# Mutating a minibinder against ArdA

The target is the antirestriction protein ArdA from Alphaproteobacteria.

Target sequence: MGQFSVTIYGATGSVLSDNQHRVIIAVGECGYTFEDSTQPSDFDLDIHHFDTMRDFAEHFVDEGLFGDIPERLQFYLDYDAIARDLAHDYSEAEVAGTRLIYRCA

Starting binder: PSEFEERMRRLLEQIRAARAEGSELFEPFRITAAALAKRHLKEHPEVSESFLKMMKEFAEVGVEITRNQ

Predicted structure:
């Protein structure tokens, strides 16, 4: 919609690695500085591969991050409300066609 | 120069270094630069001359800004 567009030319077309995704989020979204000795794994950055915050909320419950919840009660959980709560700390992004959910340290 | 311009110029130097070293970080840094530039354009509809002048330097590393028709 704006006056200008930004494009990248000369791309290899290769699928990006997890470390490459990590660098993009760390530097671009979290504002970390990359120094000569920095490794992508050194960033204090929480990244997950989920398409939506709702999917991430389901993962959080499945992993027991809200404690053990009997499976019969999980049917009654408001996953949209959980997703809205998680969105206070986590953000969604799309990097080179890959959907990510991240939290800067 | 603004804090944003300083950040972008540092990123350009990192792209140049990654290219010279054949680093796998070449593409990530270019993608980051494009994303930051796109966000800046969205947040600043009245585009400054200093921003455009800076972004022209990115053309050498394949990140180009073009006027829409």
């Amino acid at each position: 919609m704006g006056q200008f567009s930004v494009t990248i030319y000369g791309a290899t077309g290769s699928v990006l690695s997890d470390n490459q995704h990590r660098v993009i989020i760390a530097v671009g979204e979290c504002g970390y500085t990359f120094e000569d000795s920095t490794q992508p794994s050194d960033f204090d950055l929480d990244i997950h591969h989920f398409d939506t915050m709702r999917d991430f909320a389901e993962h959080f419950v499945d992993e027991g991050l809200f404690g053990d919840i009997p499976e019969r009660l999980q049917f009654y959980l408001d996953y949209d409300a959980i997703a809205r709560d998680l969105a206070h700390d986590y953000s969604e992004a799309e990097v080179a066609g890959t959907r990510l959910i991240y939290r800067c340290a | 120069p603004s804090e944003f311009e300083e950040r972008m110029r540092r990123l350009l130097e990192q792209i140049r270094a990654a290219r010279a070293e054949g680093s796998e970080l070449f593409e990530p840094f270019r993608i980051t630069a494009a994303a930051l530039a796109k966000r800046h354009l969205k947040e600043h509809p009245e585009v400054s001359e200093s921003f455009l002048k800076m972004m022209k330097e990115f053309a050498e590393v394949g990140v180009e800004i073009t006027r829409n028709q």

Every structure and outcome here is computed, with no laboratory measurement behind it.

## Candidate 1: L25N and T66K

Problem: Would dropping L25N with T66K mean missing a binder predicted to beat the starting design?

Solution: No, drop it; predicted binding falls sharply, and no reliable pose emerges. Binder L25 rests against target V23 and F34, a greasy patch that probably suits asparagine poorly. Binder T66 bonds to target S5 backbone to backbone, which lysine could also do.

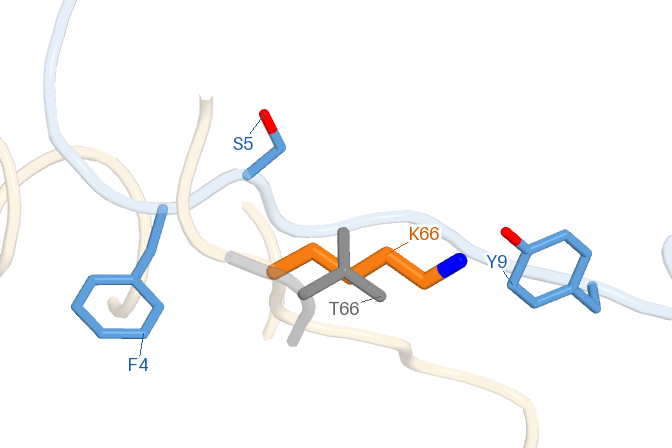
T66K near target F4, S5 and Y9, overlaid on the earlier pose, with the old side chain gray, the new one orange and target residues blue. In every panel, a dashed line is a polar contact in that particular model; the discussion ignores those that don't recur across predictions.

## Candidate 2: R30K and E64S

Problem: Is R30K with E64S a predicted gain or loss for binding?

Solution: Neither, so the starting design remains the running best. Binder K30 keeps arginine's hydrogen bond to the target Y9 backbone and adds contact with target I8. On the binder's strand, S64 preserves both the backbone pairing with target T7 and the packing against Y9.

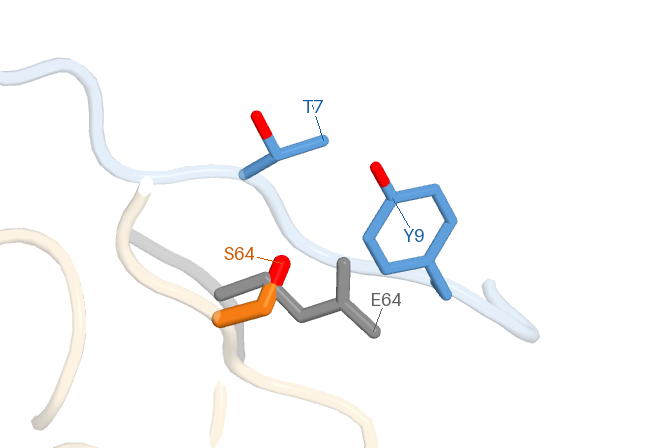
E64S beside target T7 and Y9.

## Candidate 3: R30D and R67F

Problem: Is the R30D, R67F variant expected to bind worse?

Solution: Yes, much worse, with no dependable pose. Aspartate is short and negative, and cannot donate binder R30's hydrogen bond to the target Y9 backbone. That is a plausible cause, though replacing binder R67, which lies against target F4, may also contribute.

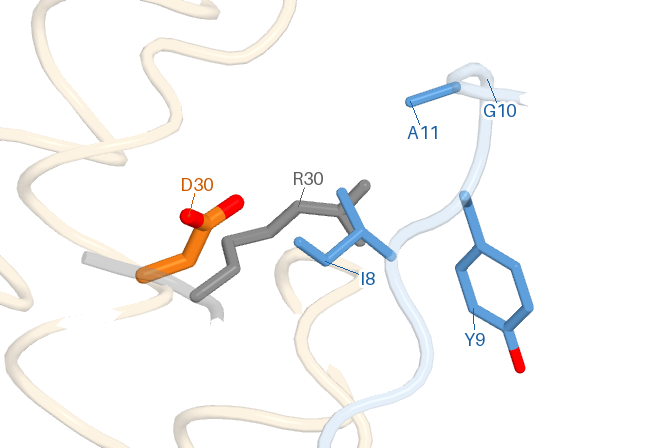
R30D near target I8, Y9, G10 and A11.

## Candidate 4: F29L and R30K

Problem: If F29L with R30K is set aside, is a predicted improvement lost?

Solution: No, modelled binding is about the same. Binder L29 still meets target V23 but no longer reaches target F34, and binder Q14 loses its bond to that residue's backbone. Binder K30 again bonds to target Y9 and touches I8, perhaps offsetting those losses.

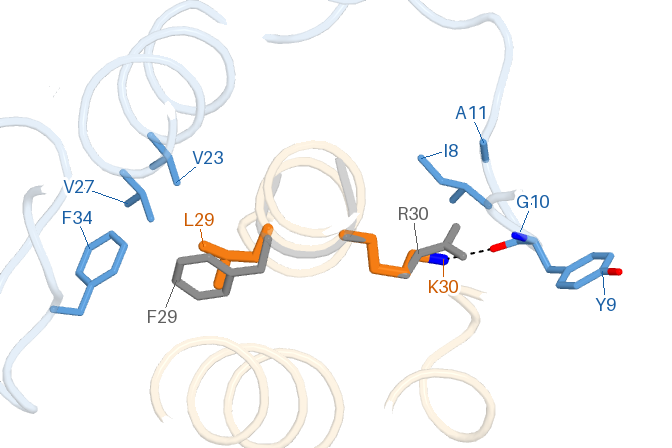
R30K and F29L with target I8 through A11, V23, V27 and F34.

## Candidate 5: E21K and R67P

Problem: Would E21K with R67P help or hurt predicted binding?

Solution: It helps, and this becomes the running best. Binder position 21 has no steady target contact before or after, while P67 lies against target F4 as arginine does. Nearby, binder M55 replaces L52 against F4, binder I65 replaces A37 against target V6, and binder R30 gains target I8. Proline may stiffen the strand and lysine may suit the acidic target, but their effects cannot be separated.

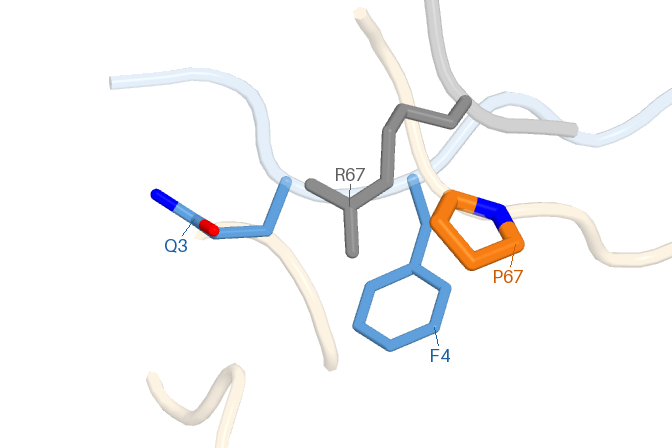
R67P beside target Q3 and F4.

## Candidate 6: R10Y and P67W

Problem: Do R10Y and P67W weaken modelled binding?

Solution: No, it is about equal, and neither is kept. Binder Y10 retains the bond to the target F34 backbone and adds target T33, while binder W67 spreads from target F4 onto G2 and Q3. Binder R7 gains contacts too, but Q14, M55 and N68 each give one up, so the changes may cancel.

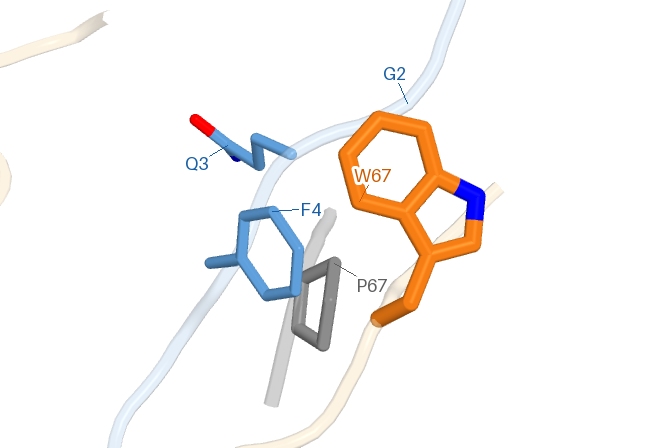
P67W with target G2, Q3 and F4, the old binder overlaid on the new pose.

## Candidate 7: E27Q and R39A

Problem: Would skipping E27Q with R39A pass over a stronger predicted binder?

Solution: No, skip it; predicted binding declines. Binder position 27 only grazes target I8, A11 and L16 either way. Alanine removes binder R39's salt bridge to target E29, the likelier cause, and binder K38 also slips off target V6.

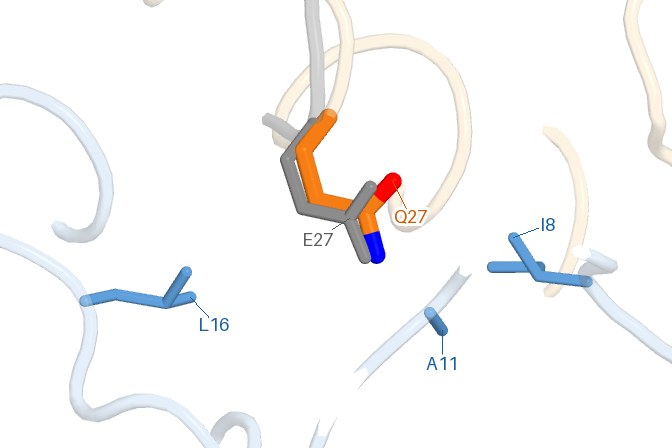
E27Q near target I8, A11 and L16.

## Candidate 8: P28A and T32V

Problem: Does P28A with T32V bring a computed gain or loss?

Solution: A gain, giving a new running best. Binder A28 keeps proline's contacts with target Q20 and I24, though not V23, and alanine generally suits a helix better. Binder V32 swaps threonine's hydroxyl for a methyl and touches target I24 as well as V27. A steadier helix and a greasier face could both help.

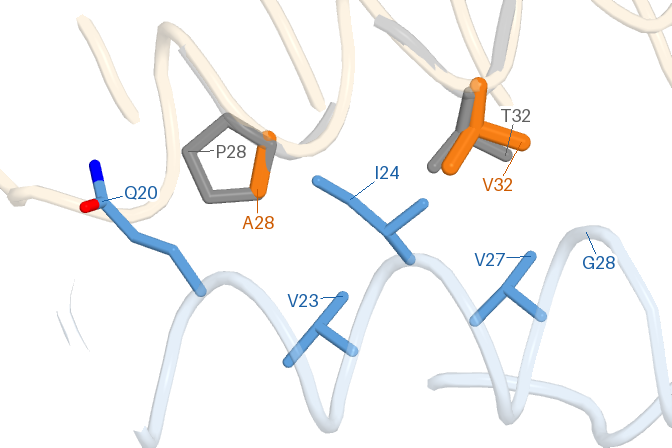
P28A and T32V against target Q20, V23, I24, V27 and G28.

## Candidate 9: R30N and G62S

Problem: Is predicted binding worse with R30N and G62S?

Solution: Yes, and both are discarded. Binder N30 touches target I8 but lacks arginine's bond to the target Y9 backbone, probably being too short. Binder S62 loses glycine's backbone bond to the same Y9, perhaps because the loop needs glycine's flexibility. Either loss could explain the decline.

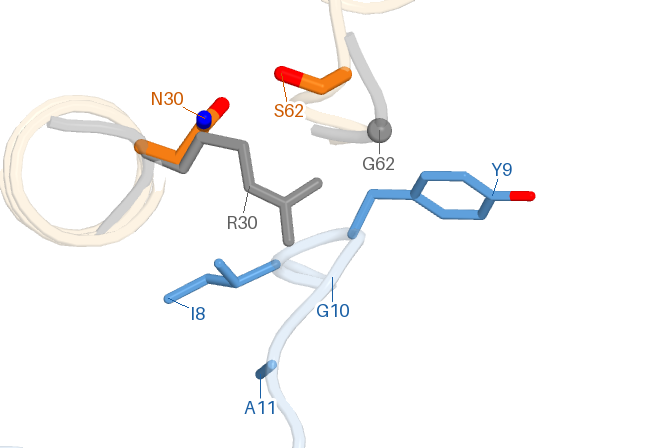
R30N and G62S with target I8, Y9, G10 and A11.

## Candidate 10: Q14N and T66K

Problem: Would leaving out Q14N with T66K forfeit a predicted improvement?

Solution: Yes, keep it; this is the new running best. Binder N14 retains the bond to the target F34 backbone, and binder K66 still pairs with target S5. Binder L25 gains target Q20 while binder I65 leaves target F4, shifts that do not clearly explain the gain. Tolerance of K66 here points to L25N as the trouble in candidate 1.

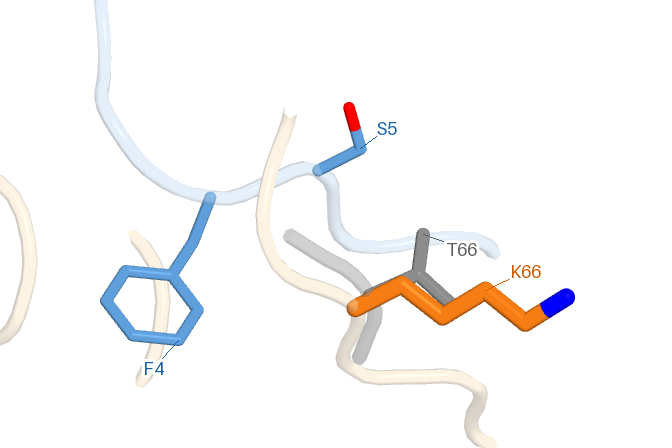
T66K beside target F4 and S5.

## Candidate 11: F29R and L41V

Problem: Is F29R with L41V a gain or a loss in modelled binding?

Solution: A large loss. Binder R29 keeps contact with target F34 but loses V23, bringing a charge to a hydrophobic patch. Binder V41 still touches target F4, while binder E24 and L25 stop packing against target Q20. The arginine seems the likelier culprit, though it is not tested alone.

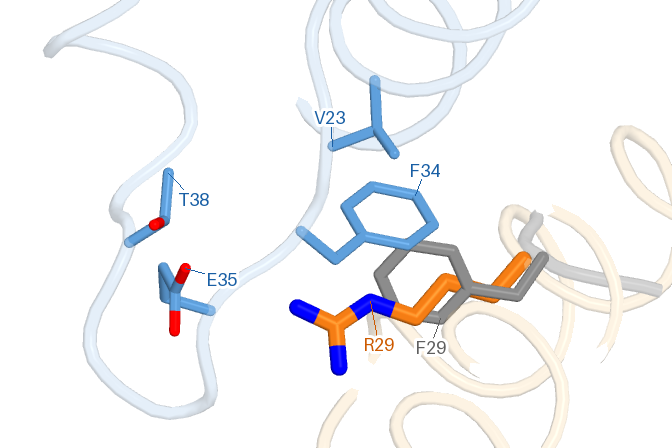
F29R near target V23, F34, E35 and T38.

## Candidate 12: R10Y and R30Y

Problem: Should R10Y with R30Y be expected to bind worse?

Solution: Yes, far worse. Binder R10 only brushes target T33, whereas Y10 lies against T33 and F34 and bonds to the F34 backbone as binder N14 lets go. Binder Y30 keeps target I8 but loses the bond to Y9. Since R10Y is tolerated in candidate 6, suspicion falls on R30Y.

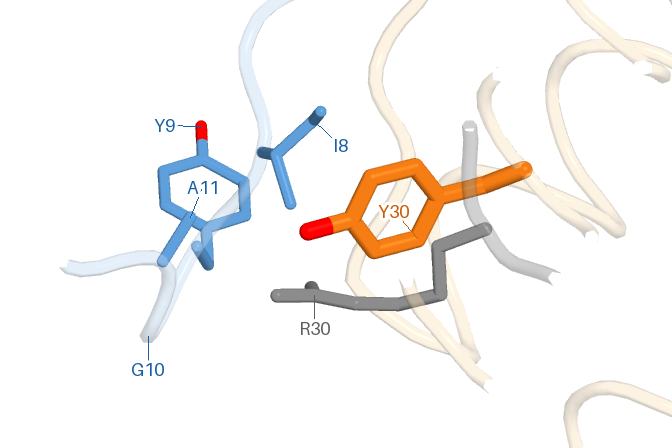
R30Y with target I8, Y9, G10 and A11.

## Candidate 13: N14K and A28Q

Problem: Would dropping N14K with A28Q mean missing a better predicted binder?

Solution: No, drop it; predicted binding falls steeply, with no trustworthy pose. Binder A28 nestles against target Q20 and I24, where glutamine may not fit. Lysine could also disturb binder N14's bond to the target F34 backbone.

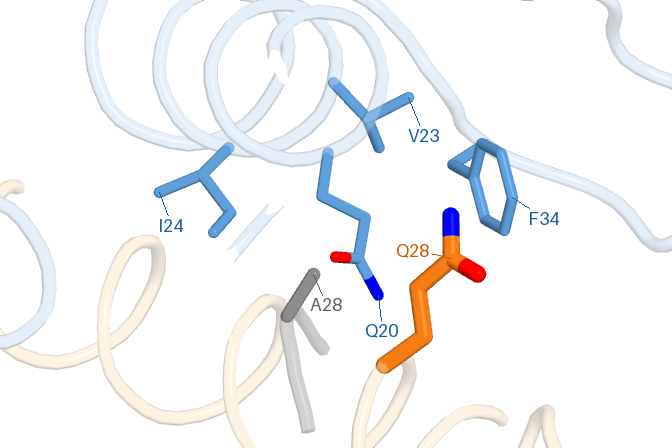
A28Q near target Q20, V23, I24 and F34.

## Candidate 14: A28E and P67R

Problem: Does predicted binding gain or lose from A28E with P67R?

Solution: It loses heavily, and the pose is again unreliable. Binder position 67 merely returns to its original arginine, which can lie against target F4. The stronger suspect is binder E28, which would push a longer, charged side chain against target Q20 and I24.

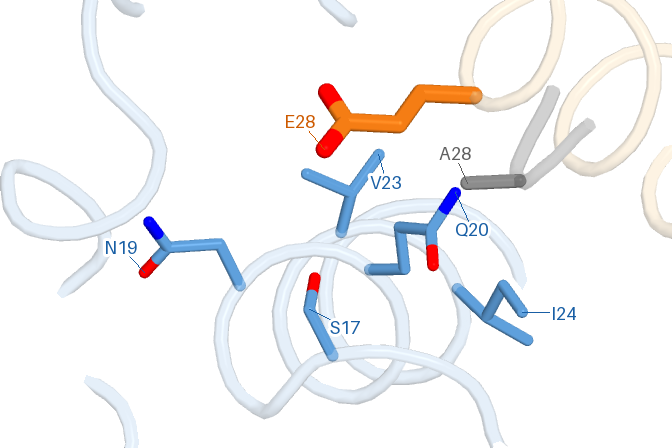
A28E near target S17, N19, Q20, V23 and I24.

## Candidate 15: R30I and V32R

Problem: Is the R30I, V32R variant modelled as a weaker binder?

Solution: Yes, far weaker, with no credible pose. Isoleucine cannot supply binder R30's side-chain bond to target Y9. Arginine would put bulk and charge where binder V32 meets hydrophobic target I24 and V27. Either might be enough.

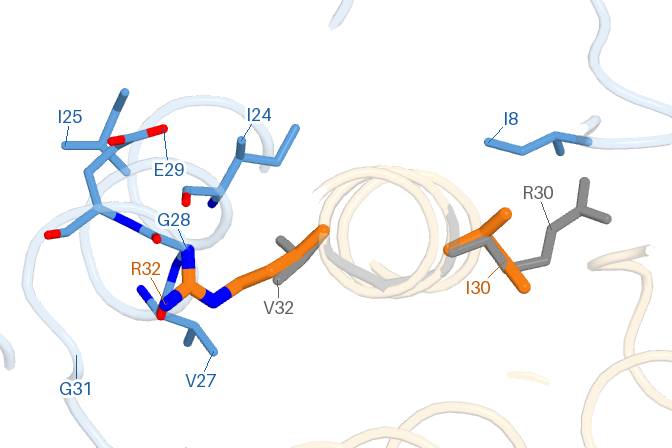
V32R and R30I overlaid on the earlier pose, with target I8, I24, I25, V27, G28, E29 and G31.

## Candidate 16: F29L and I31V

Problem: Is a predicted improvement missed if F29L with I31V is shelved?

Solution: No, modelled binding declines. Binder L29 holds target F34 but loses V23. Binder V31 keeps target I24 and trades L16 for I8. Trimming both side chains may loosen the packing, and a new salt bridge from binder K21 to target D36 does not rescue it. F29L is tolerated in candidate 4, which hints at I31V, though the background differs.

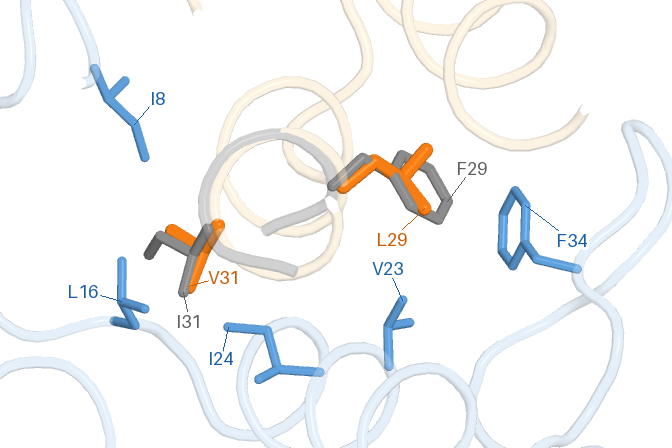
I31V and F29L with target I8, L16, V23, I24 and F34.

## Candidate 17: E27M and E64Y

Problem: Would E27M with E64Y be a predicted gain or loss?

Solution: Neither, so the running best stands. Binder M27 touches target A11 just as glutamate does. Binder Y64 loses a hydrogen bond to target Y9 but keeps the packing there and the backbone pairing with target T7, which may matter more.

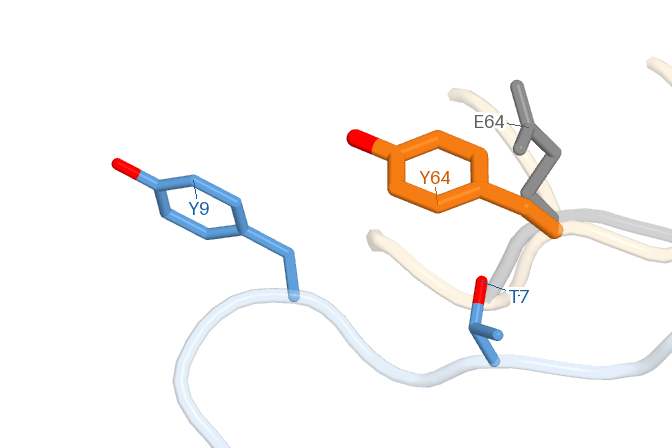
E64Y beside target T7 and Y9.

## The final design

The best design is candidate 10, carrying Q14N, E21K, P28A, T32V, T66K and R67P. It is predicted to bind far better than the start, with a confidently modelled interface.

Final binder: PSEFEERMRRLLENIRAARAKGSELFEAFRIVAAALAKRHLKEHPEVSESFLKMMKEFAEVGVEIKPNQ

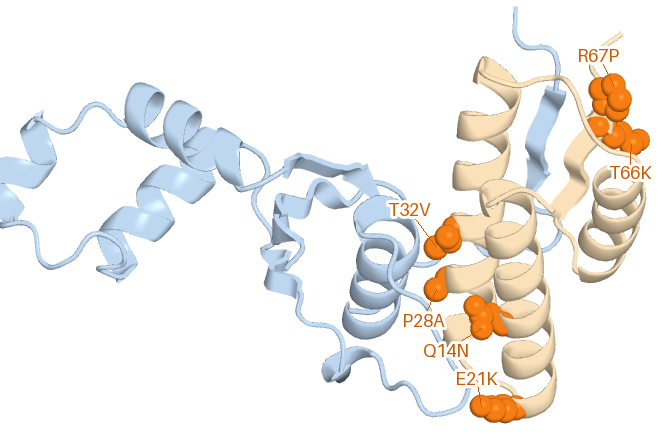
The whole final complex, with the target pale blue, the binder pale orange and side chains that differ from the start as orange spheres.

## What the target wants

Because every candidate pairs mutations, preferences at single positions are inferences.

The predictions favor a hydrophobic binder helix against target V23, I24, V27 and F34: leucine at 25, phenylalanine at 29, isoleucine at 31 and valine at 32, with a small alanine at 28. Avoid long polar side chains at 28, asparagine at 25 and arginine at 29 or 32.

They also favor arginine or lysine at binder position 30, a long, positive donor for the target Y9 backbone; every candidate with another residue there fares worse. Keep binder R39 for target E29, an amide at binder position 14 for the target F34 backbone, and binder L41 against target F4.

Finally, the models favor backbone pairing of binder G62, E64, K66 and N68 with target Y9, T7, S5 and Q3. Glycine is the safer choice at 62, while 64 accepts glutamate, serine or tyrosine. Proline at 67 fits against target F4, and adding bulk there brings no predicted advantage.